# Exploring a minibinder's interface with a BfiI DNA binding domain protein

The target is the metal-independent restriction enzyme BfiI DNA binding domain-containing protein from Gammaproteobacteria.

Target sequence: MYNQQLSTLIVSLVDTDTNRIMANPGEDAGKGSQYIWLSKDTLDFFPPLDQKNDREKVAEYTLINLNYVDLNEIREERVTYEADNNMDVRLGTGRLRYRKIAQPGDLACITRTGVKEYQLRIIQQGSASYDLLKAKATTSIGHKGKKFGFLDNETFFQII

Starting minibinder sequence: METFEDFVIRKLSSEKERIAYFDFLDDFAKKELNVDFEFDDNEPKIYGYTFDELYNLFLEYLK

The two are predicted to dock like this:
């Protein structure tokens, strides 16, 4: 069951979420799209995926305004559902590419502040809030120990 | 035949310029093509554009 509309998704990052973030321009690890992959169980946290385009196979998507808090930038990003490809949700995080601010084991905290308004924070291992936030990410995704969970925004902002 | 990565290194001499270029490509793909940017080094074009065409679009973006 997904959390309330005004809540924060906490997800642990694995190598496929972060290899482009840690890469340098021109490296093979930098190719492809930069996104954080998520469980289909997170669909209700995002606005309805009411758009399609004919350049992508059976992908539905919507657009959100993503505030990259660590970069002090707001960008429009896609949230895409890949029904025929392991049924995963992808949050576009292209501004993280090459920024070297996240590595495997860090947390992404995605805070919904409005209908299409979201904030993204990377919480690095060893930071003061890491252990408390990681403890909220109890639902497993896939085989690499990736986990996610939800936290109400009031509690989240008390922790960070 | 030159790969996209080799083209980028040749055309853009600094890491800062290369990051700005990939930021542009991401924005362009998202806004104009409705896709998240990606490329394949085995292909001579990206979404139907030559490497020079994309680079020229970047120069127009900088104006």
């Amino acid at each position: 069951m997904y959390n309330q509309q005004l809540s924060t998704l906490i997800v642990s990052l694995v190598d496929t979420d972060t290899n482009r973030i840690m890469a340098n321009p021109g490296e093979d690890a930098g190719k492809g799209s930069q996104y954080i992959w998520l469980s289909k169980d997170t669909l209700d946290f995002f606005p309805p995926l009411d758009q399609k385009n004919d350049r992508e196979k059976v992908a539905e998507y919507t657009l959100i305004n993503l505030n990259y808090v660590d970069l002090n930038e707001i960008r429009e990003e896609r949230v895409t559902y890949e029904a025929d490809n392991n049924m995963d949700v992808r949050l576009g995080t292209g501004r993280l590419r090459y920024r070297k601010i996240a590595q495997p084991g860090d947390l992404a905290c995605i805070t919904r502040t409005g209908v299409k308004e979201y904030q993204l924070r990377i919480i690095q291992q060893g930071s003061a809030s890491y252990d408390l936030l990681k403890a909220k990410a109890t639902t497993s995704i896939g085989h690499k120990g990736k986990k996610f969970g939800f936290l109400d925004n009031e509690t989240f902002f008390q922790i960070i | 035949m030159e790969t996209f990565e080799d083209f980028v290194i040749r055309k853009l001499s600094s890491e800062k310029e290369r990051i700005a270029y990939f930021d542009f490509l991401d924005d362009f793909a998202k806004k104009e093509l409705n896709v998240d940017f990606e490329f394949d080094d085995n292909e001579p074009k990206i979404y139907g554009y030559t490497f020079d065409e994309l680079y020229n679009l970047f120069l127009e973006y900088l104006k």

All structures and effects on binding described here come from computer predictions, not laboratory measurements.

## The binder's helices

What is Phe22His/Asp23Leu likely to do to binding? Likely diminish it greatly compared with the starting design, our reference. In the binder's second helix, Phe22 rests against target Tyr98, while Asp23 lies against target Arg95 and forms a salt bridge with Arg99. The mutant has a smaller, more polar ring and lacks that negative charge, and it cannot be placed reliably on the target.

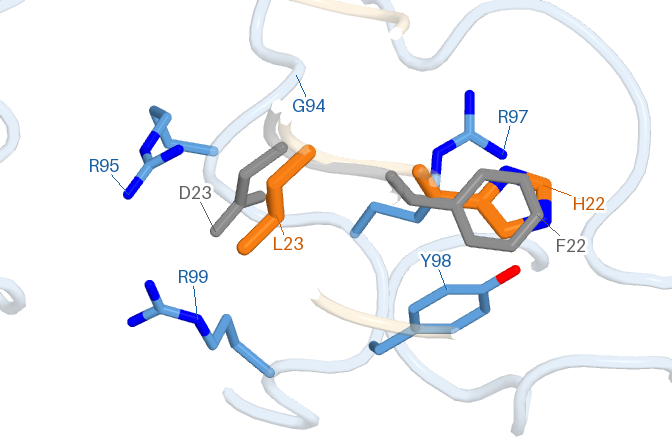
Phe22His/Asp23Leu near target Arg95, Tyr98 and Arg99, with old side chains gray, new ones orange and target residues blue. Only one of the repeated predictions is pictured each time, with dashes for its possible hydrogen bonds; the text goes by what most predictions agree on, which may be fewer bonds.

Does Ile19Leu/Asp26Val loosen the binder's hold? Yes, the predicted hold is far weaker, with no clear binding position. Binder Ile19 touches target Pro25 and Tyr98, and binder Asp26 sits near the similarly charged target Glu77. Removing that repulsion sounds helpful, but valine generally suits helices poorly, and leucine reshapes a hydrophobic contact. Either could be responsible.

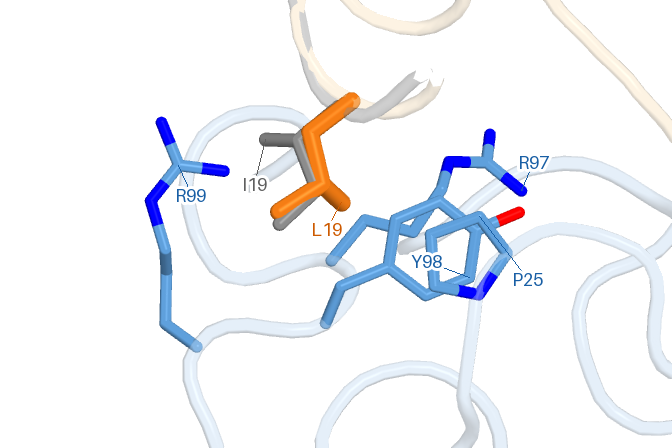
Ile19Leu overlaid on the reference pose, beside target Pro25 and Tyr98.

Would ordering Asp23Asn give us a better binder? No, a much worse one is predicted. Asparagine is nearly the same size as aspartate but neutral, so it cannot keep the salt bridge to target Arg99. This replacement alone leaves the complex uncertain, which suggests that the charge matters.

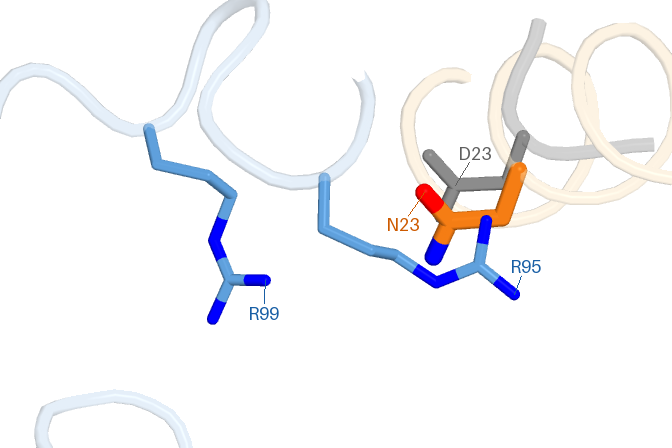
Asp23Asn beside target Arg95 and Arg99.

How is Glu5Tyr/Arg18Phe likely to affect binding? It is expected to weaken it. Glu5, in the binder's first helix, touches target Gly26 and Glu27 and hydrogen-bonds to the backbone of Asp28, while binder Arg18 leans on target Pro25. Rigid rings may fit this target loop less well than flexible side chains, though the mutant's placement is too uncertain to tell.

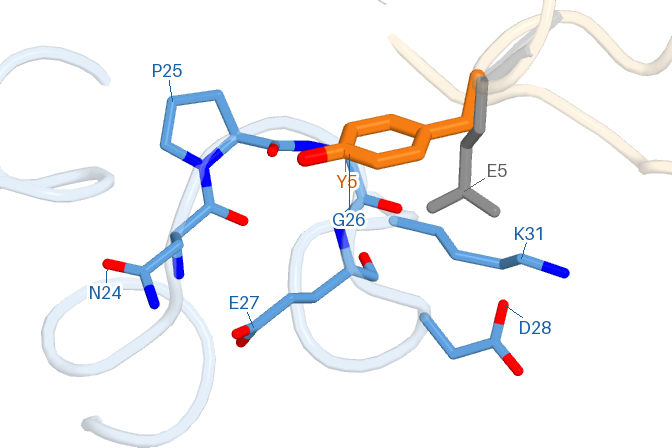
Glu5Tyr overlaid on the reference pose, along target Gly26, Glu27 and Asp28.

Does Asp23Leu on its own reduce the hold on the target? Yes, the modelled hold drops sharply, and no dependable arrangement emerges. Even with binder Phe22 intact, a greasy side chain seems a poor substitute for a carboxylate beside target Arg95 and Arg99.

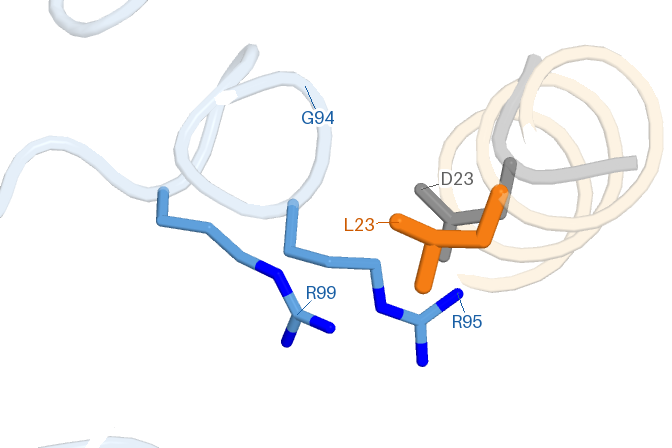
Asp23Leu near target Gly94, Arg95 and Arg99.

## The binder's loop and helical contacts

Would Asp26Leu/Asn34Met be a better binder to order? No, it is predicted to be far worse, and its position on the target is unresolved. Asn34, in the binder's loop, hydrogen-bonds to target Tyr61 and has backbone hydrogen bonds with Asn53 and Arg78. Methionine may disrupt this polar network, although the leucine near target Glu77 could also contribute.

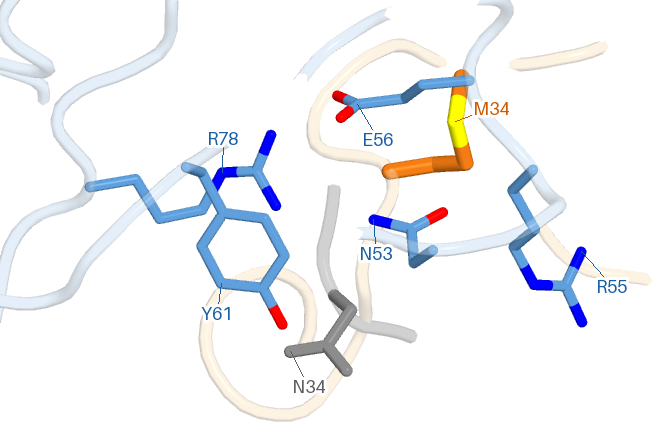
Asn34Met overlaid on the reference pose, among target Asn53, Tyr61 and Arg78.

What should we expect from Ile19Leu/Asp23Glu? A large fall in predicted binding, without a trustworthy bound structure. Glutamate keeps the charge that pairs with target Arg99 but carries it one carbon farther out. That reach may be excessive, or leucine may fit less well against target Pro25 and Tyr98.

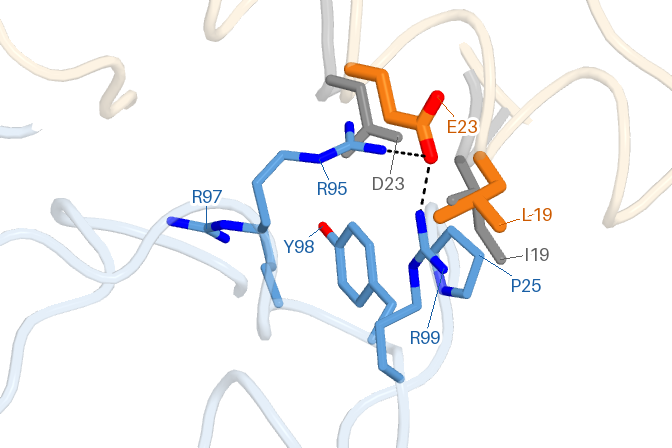
Ile19Leu/Asp23Glu facing target Pro25, Arg95, Tyr98 and Arg99.

Does Glu15Lys/Glu38Asn weaken the binder's grip? Yes, the computed grip is much weaker. In the reference, binder Glu15 touches target Pro25 and binder Glu38 touches target Gly32. Neither forms a salt bridge, and the mutant cannot be positioned with confidence, so the contacts do not explain a loss this large.

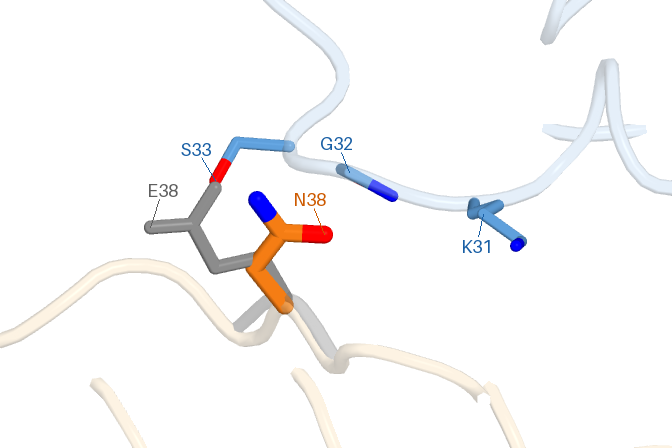
Glu38Asn overlaid on the reference pose, beside target Lys31, Gly32 and Ser33.

Would Glu5Asp/Asp27Lys improve on the binder we have? No, it is predicted to bind far worse, with no settled placement. Binder Asp27 forms a salt bridge with target Arg95, and lysine would turn that attraction into repulsion. This is a plausible cause, although the binder's side chain beside target Gly26 also gets shorter.

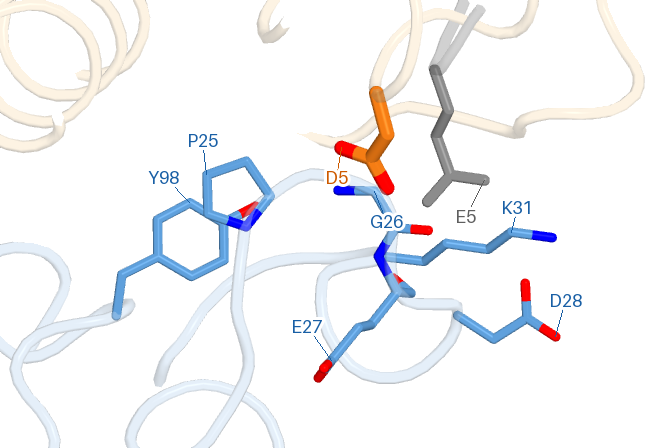
Glu5Asp near target Gly26, Glu27 and Asp28.

What is Glu5Asp/Phe39Tyr likely to do to binding? Likely enhance it, and this mutant becomes the reference. Binder Asp5 still touches target Gly26, giving up the Glu27 contact and the hydrogen bond to Asp28 but also escaping Asp28's like charge in this model. Binder Tyr39 lies against target Lys31, as phenylalanine does, and adds a hydrogen bond between their backbones.

Elsewhere, binder Ile9 and Phe22 gain contacts with target Gly26 and Arg97 respectively, while binder Asp41 loses its salt bridge to target Lys31. The interface may be settling more snugly, but neither replacement can take sole credit.

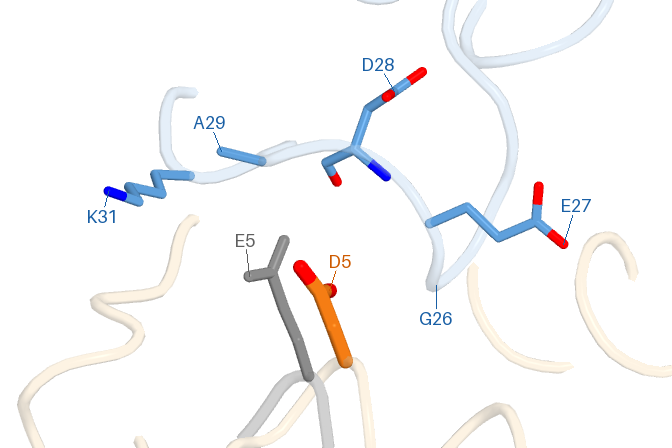
Glu5Asp beside target Gly26, Glu27, Asp28 and Lys31.

## The binder's aromatic side chains and their neighbors

Does Phe22Met/Tyr39Leu reduce how well the binder holds on? Yes, the predicted hold is greatly reduced. Binder Phe22 now nestles among target Pro25, Arg97 and Tyr98, and binder Tyr39 lies along target Lys31. Both replacements are hydrophobic, yet no convincing complex results, suggesting that at least one position benefits from a flat ring.

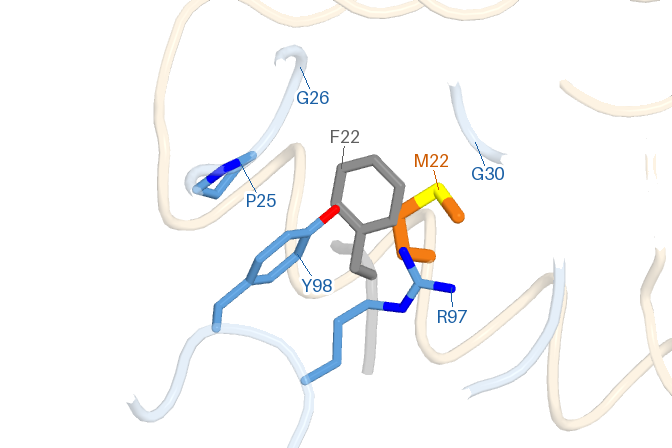
Phe22Met among target Pro25, Arg97 and Tyr98.

Would ordering Tyr21Phe/Asn34Asp get us a better binder? Yes, according to the prediction, and both replacements join the reference. Binder position 21 has no consistent target contact with either ring. Binder Asp34 keeps the hydrogen bond to target Tyr61 and the backbone hydrogen bond with Arg78, and regains one with Asn53.

A negative charge probably suits the neighborhood of target Arg78, though Phe21 could help indirectly through the binder's fold. The gain comes despite the loss of a salt bridge that the previous reference makes between binder Asp27 and target Arg75.

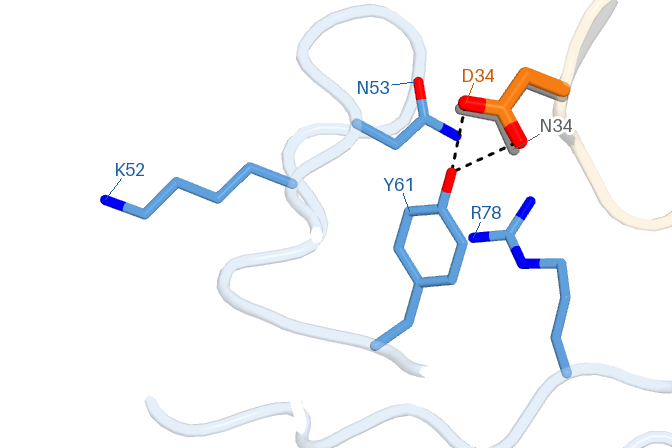
Asn34Asp among target Lys52, Asn53, Tyr61 and Arg78.

How is binding likely to respond to Arg18Trp/Phe37Asn? It is expected to fall steeply. Binder Arg18 touches target Pro25, while binder Phe37 only grazes target Gly32, Ser33 and Arg97. Tryptophan may be too bulky, or the binder's loop may need its phenylalanine, but the mutant gives no reliable complex to distinguish these ideas.

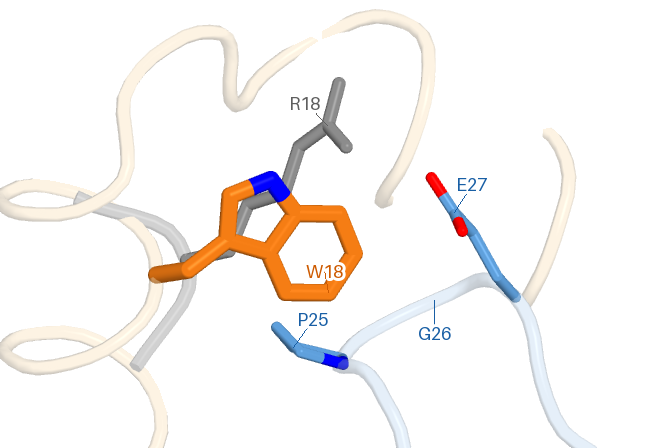
Arg18Trp overlaid on the reference pose, near target Pro25, Gly26 and Glu27.

Does Asp36Glu loosen the hold on the target? Yes, the modelled hold is reduced. Binder Asp36 makes only glancing contact with target Ser33, Glu56 and Arg78, whereas glutamate reaches Arg78 and forms a salt bridge. Binder Asp27 also regains target Arg75, but the binder's own Lys31 comes near that same positive residue. This repulsion may offset the gains, though the contacts give no clear explanation.

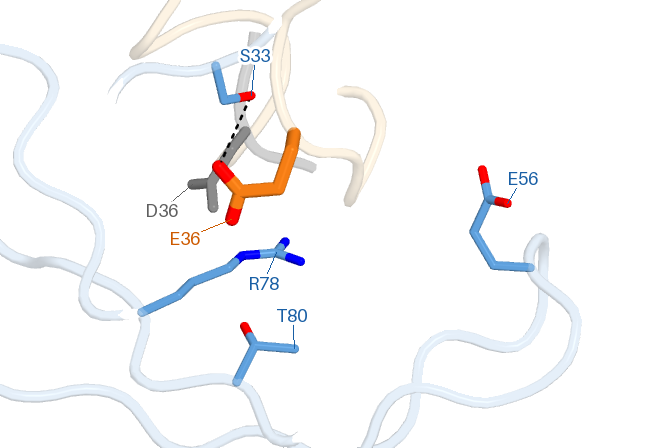
Asp36Glu near target Ser33, Glu56 and Arg78.

## Along the target's Pro25 to Ser33 loop

Would Ile9Arg/Ile19Trp make a better binder than the reference? No, a far worse one is predicted, with no well-defined place on the target. Binder Ile9 sits against target Gly26, and binder Ile19 against target Pro25 and Tyr98. These compact contacts may have little room for a long charged chain or a broad double ring.

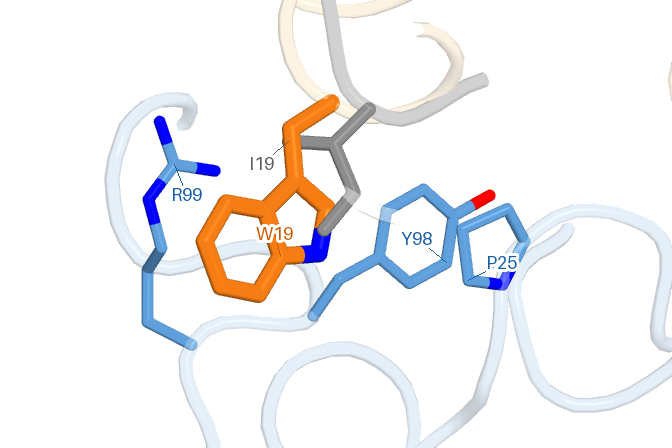
Ile19Trp beside target Pro25, Tyr98 and Arg99.

What is the likely effect of Lys30Ala/Tyr39Ile? Much weaker predicted binding. Binder Lys30 forms a salt bridge with target Glu77 and hydrogen-bonds to the backbone of Glu76, whereas alanine merely touches Arg78. Binder Ile39 still meets target Lys31 but lacks the backbone hydrogen bond.

The whole binder shifts, losing contacts with target Pro25 and Gly26 and picking up salt bridges to Arg75, Glu76 and Arg97. These new pairings apparently cannot make up for the original fit.

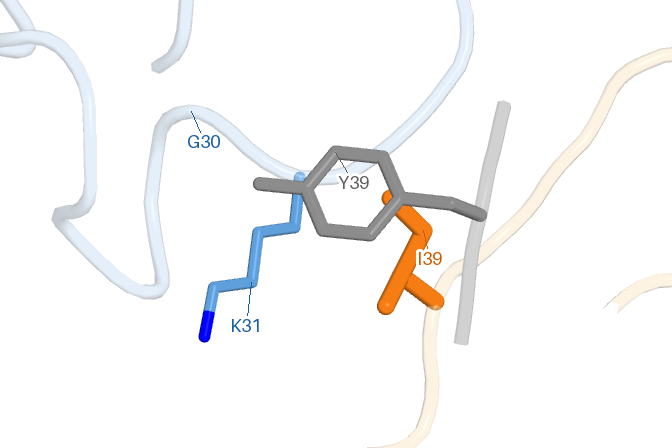
Tyr39Ile next to target Gly30 and Lys31.

Does Phe37His weaken the binder's hold? Yes, the computed hold is far weaker. Binder Phe37 only brushes the target, while histidine brings backbone hydrogen bonding with target Ser33, and binder Asp27 pairs with target Arg75 again. These contacts do not account for the loss. Perhaps the hydrophobic phenyl ring supports the shape of the binder's loop.

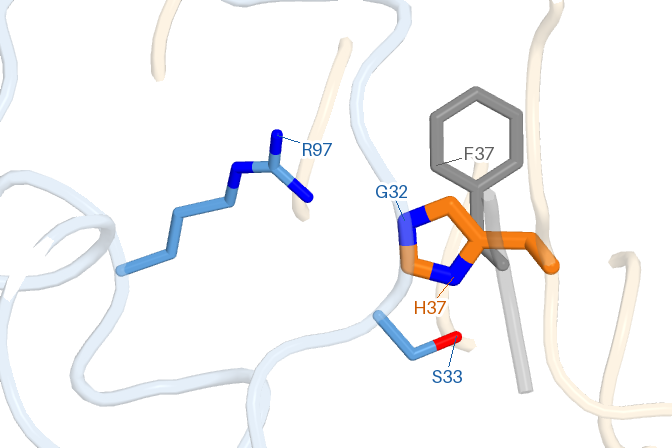
Phe37His near target Gly32, Ser33 and Arg97.

Would ordering Glu15Ser/Asp23Trp be a step up? No, this binder is predicted to be much worse, and its bound position is unclear. Serine offers less surface to target Pro25, and tryptophan puts a large neutral ring where binder Asp23 pairs with target Arg99. The latter fits the earlier results at position 23, though it is not isolated here.

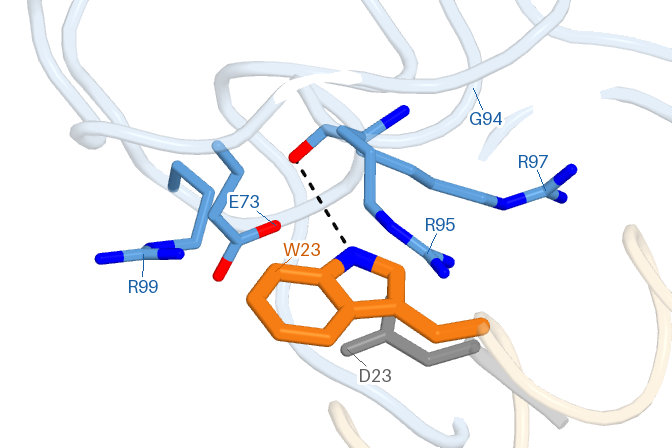
Asp23Trp among target Gly94, Arg95, Arg97 and Arg99.

What is Asp41Asn likely to do to binding? Likely enhance it, so this mutant becomes the reference. Before the replacement, binder Asp41 is once again in a salt bridge with target Lys31. Asparagine gives that up and just skims target Asp28, while binder Asp27 recovers its bridge to target Arg75. Removing a negative charge near target Asp28 may be worth more than the lost pairing.

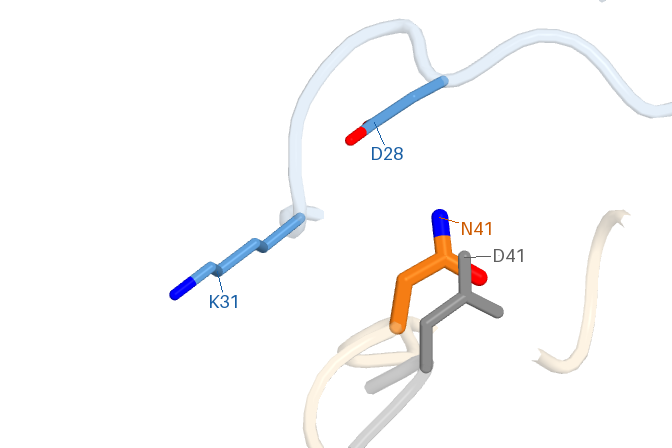
Asp41Asn near target Asp28 and Lys31.

## The whole interface

The best design overall carries Glu5Asp/Tyr21Phe/Asn34Asp/Phe39Tyr/Asp41Asn. It is predicted to bind far better than the starting design, with a confidently modelled interface.

Final sequence: METFDDFVIRKLSSEKERIAFFDFLDDFAKKELDVDFEYDNNEPKIYGYTFDELYNLFLEYLK

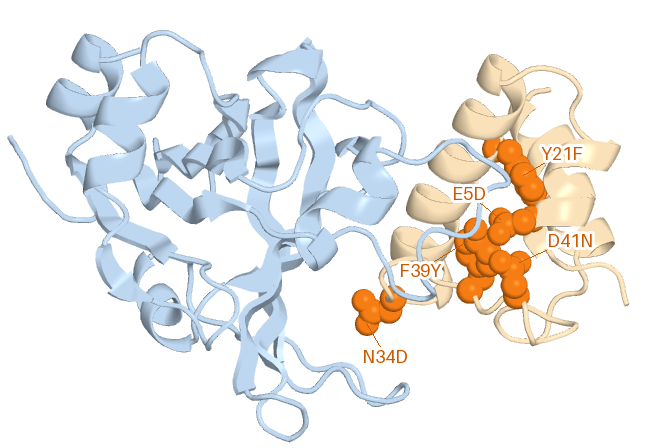
The final complex, with the target pale blue, the binder pale orange and side chains that differ from the start as orange spheres.

The predictions favor a binder helix whose charges complement the target's. The clearest case is binder Asp23, beside target Arg95 and Arg99, where even asparagine is very costly. Binder Asp27 pairs with target Arg75 and Arg95, and binder Lys30 with target Glu77, though both are changed only alongside other positions. With the same caveat, the predictions favor a compact Ile19 and an aromatic Phe22 against target Pro25 and Tyr98, and Asp5 and Ile9 against target Gly26.

In the binder's loop, they favor short polar side chains interspersed with rings: Asp34 by target Tyr61 and Arg78, aspartate over glutamate at 36, phenylalanine at 37, and Tyr39 with its backbone bonded to target Lys31. Neutral asparagine is preferred at binder position 41, near target Asp28, while binder Asp40 supplies a salt bridge to target Lys31 in the final model.

The predictions argue against removing the charge of binder Asp23, swapping out the rings at binder positions 22, 37 and 39 for smaller or non-aromatic groups, and crowding target Pro25 with new bulky side chains. They also give little reason to chase extra salt bridges or hydrogen bonds for their own sake, since several mutants gain these and are still expected to bind worse.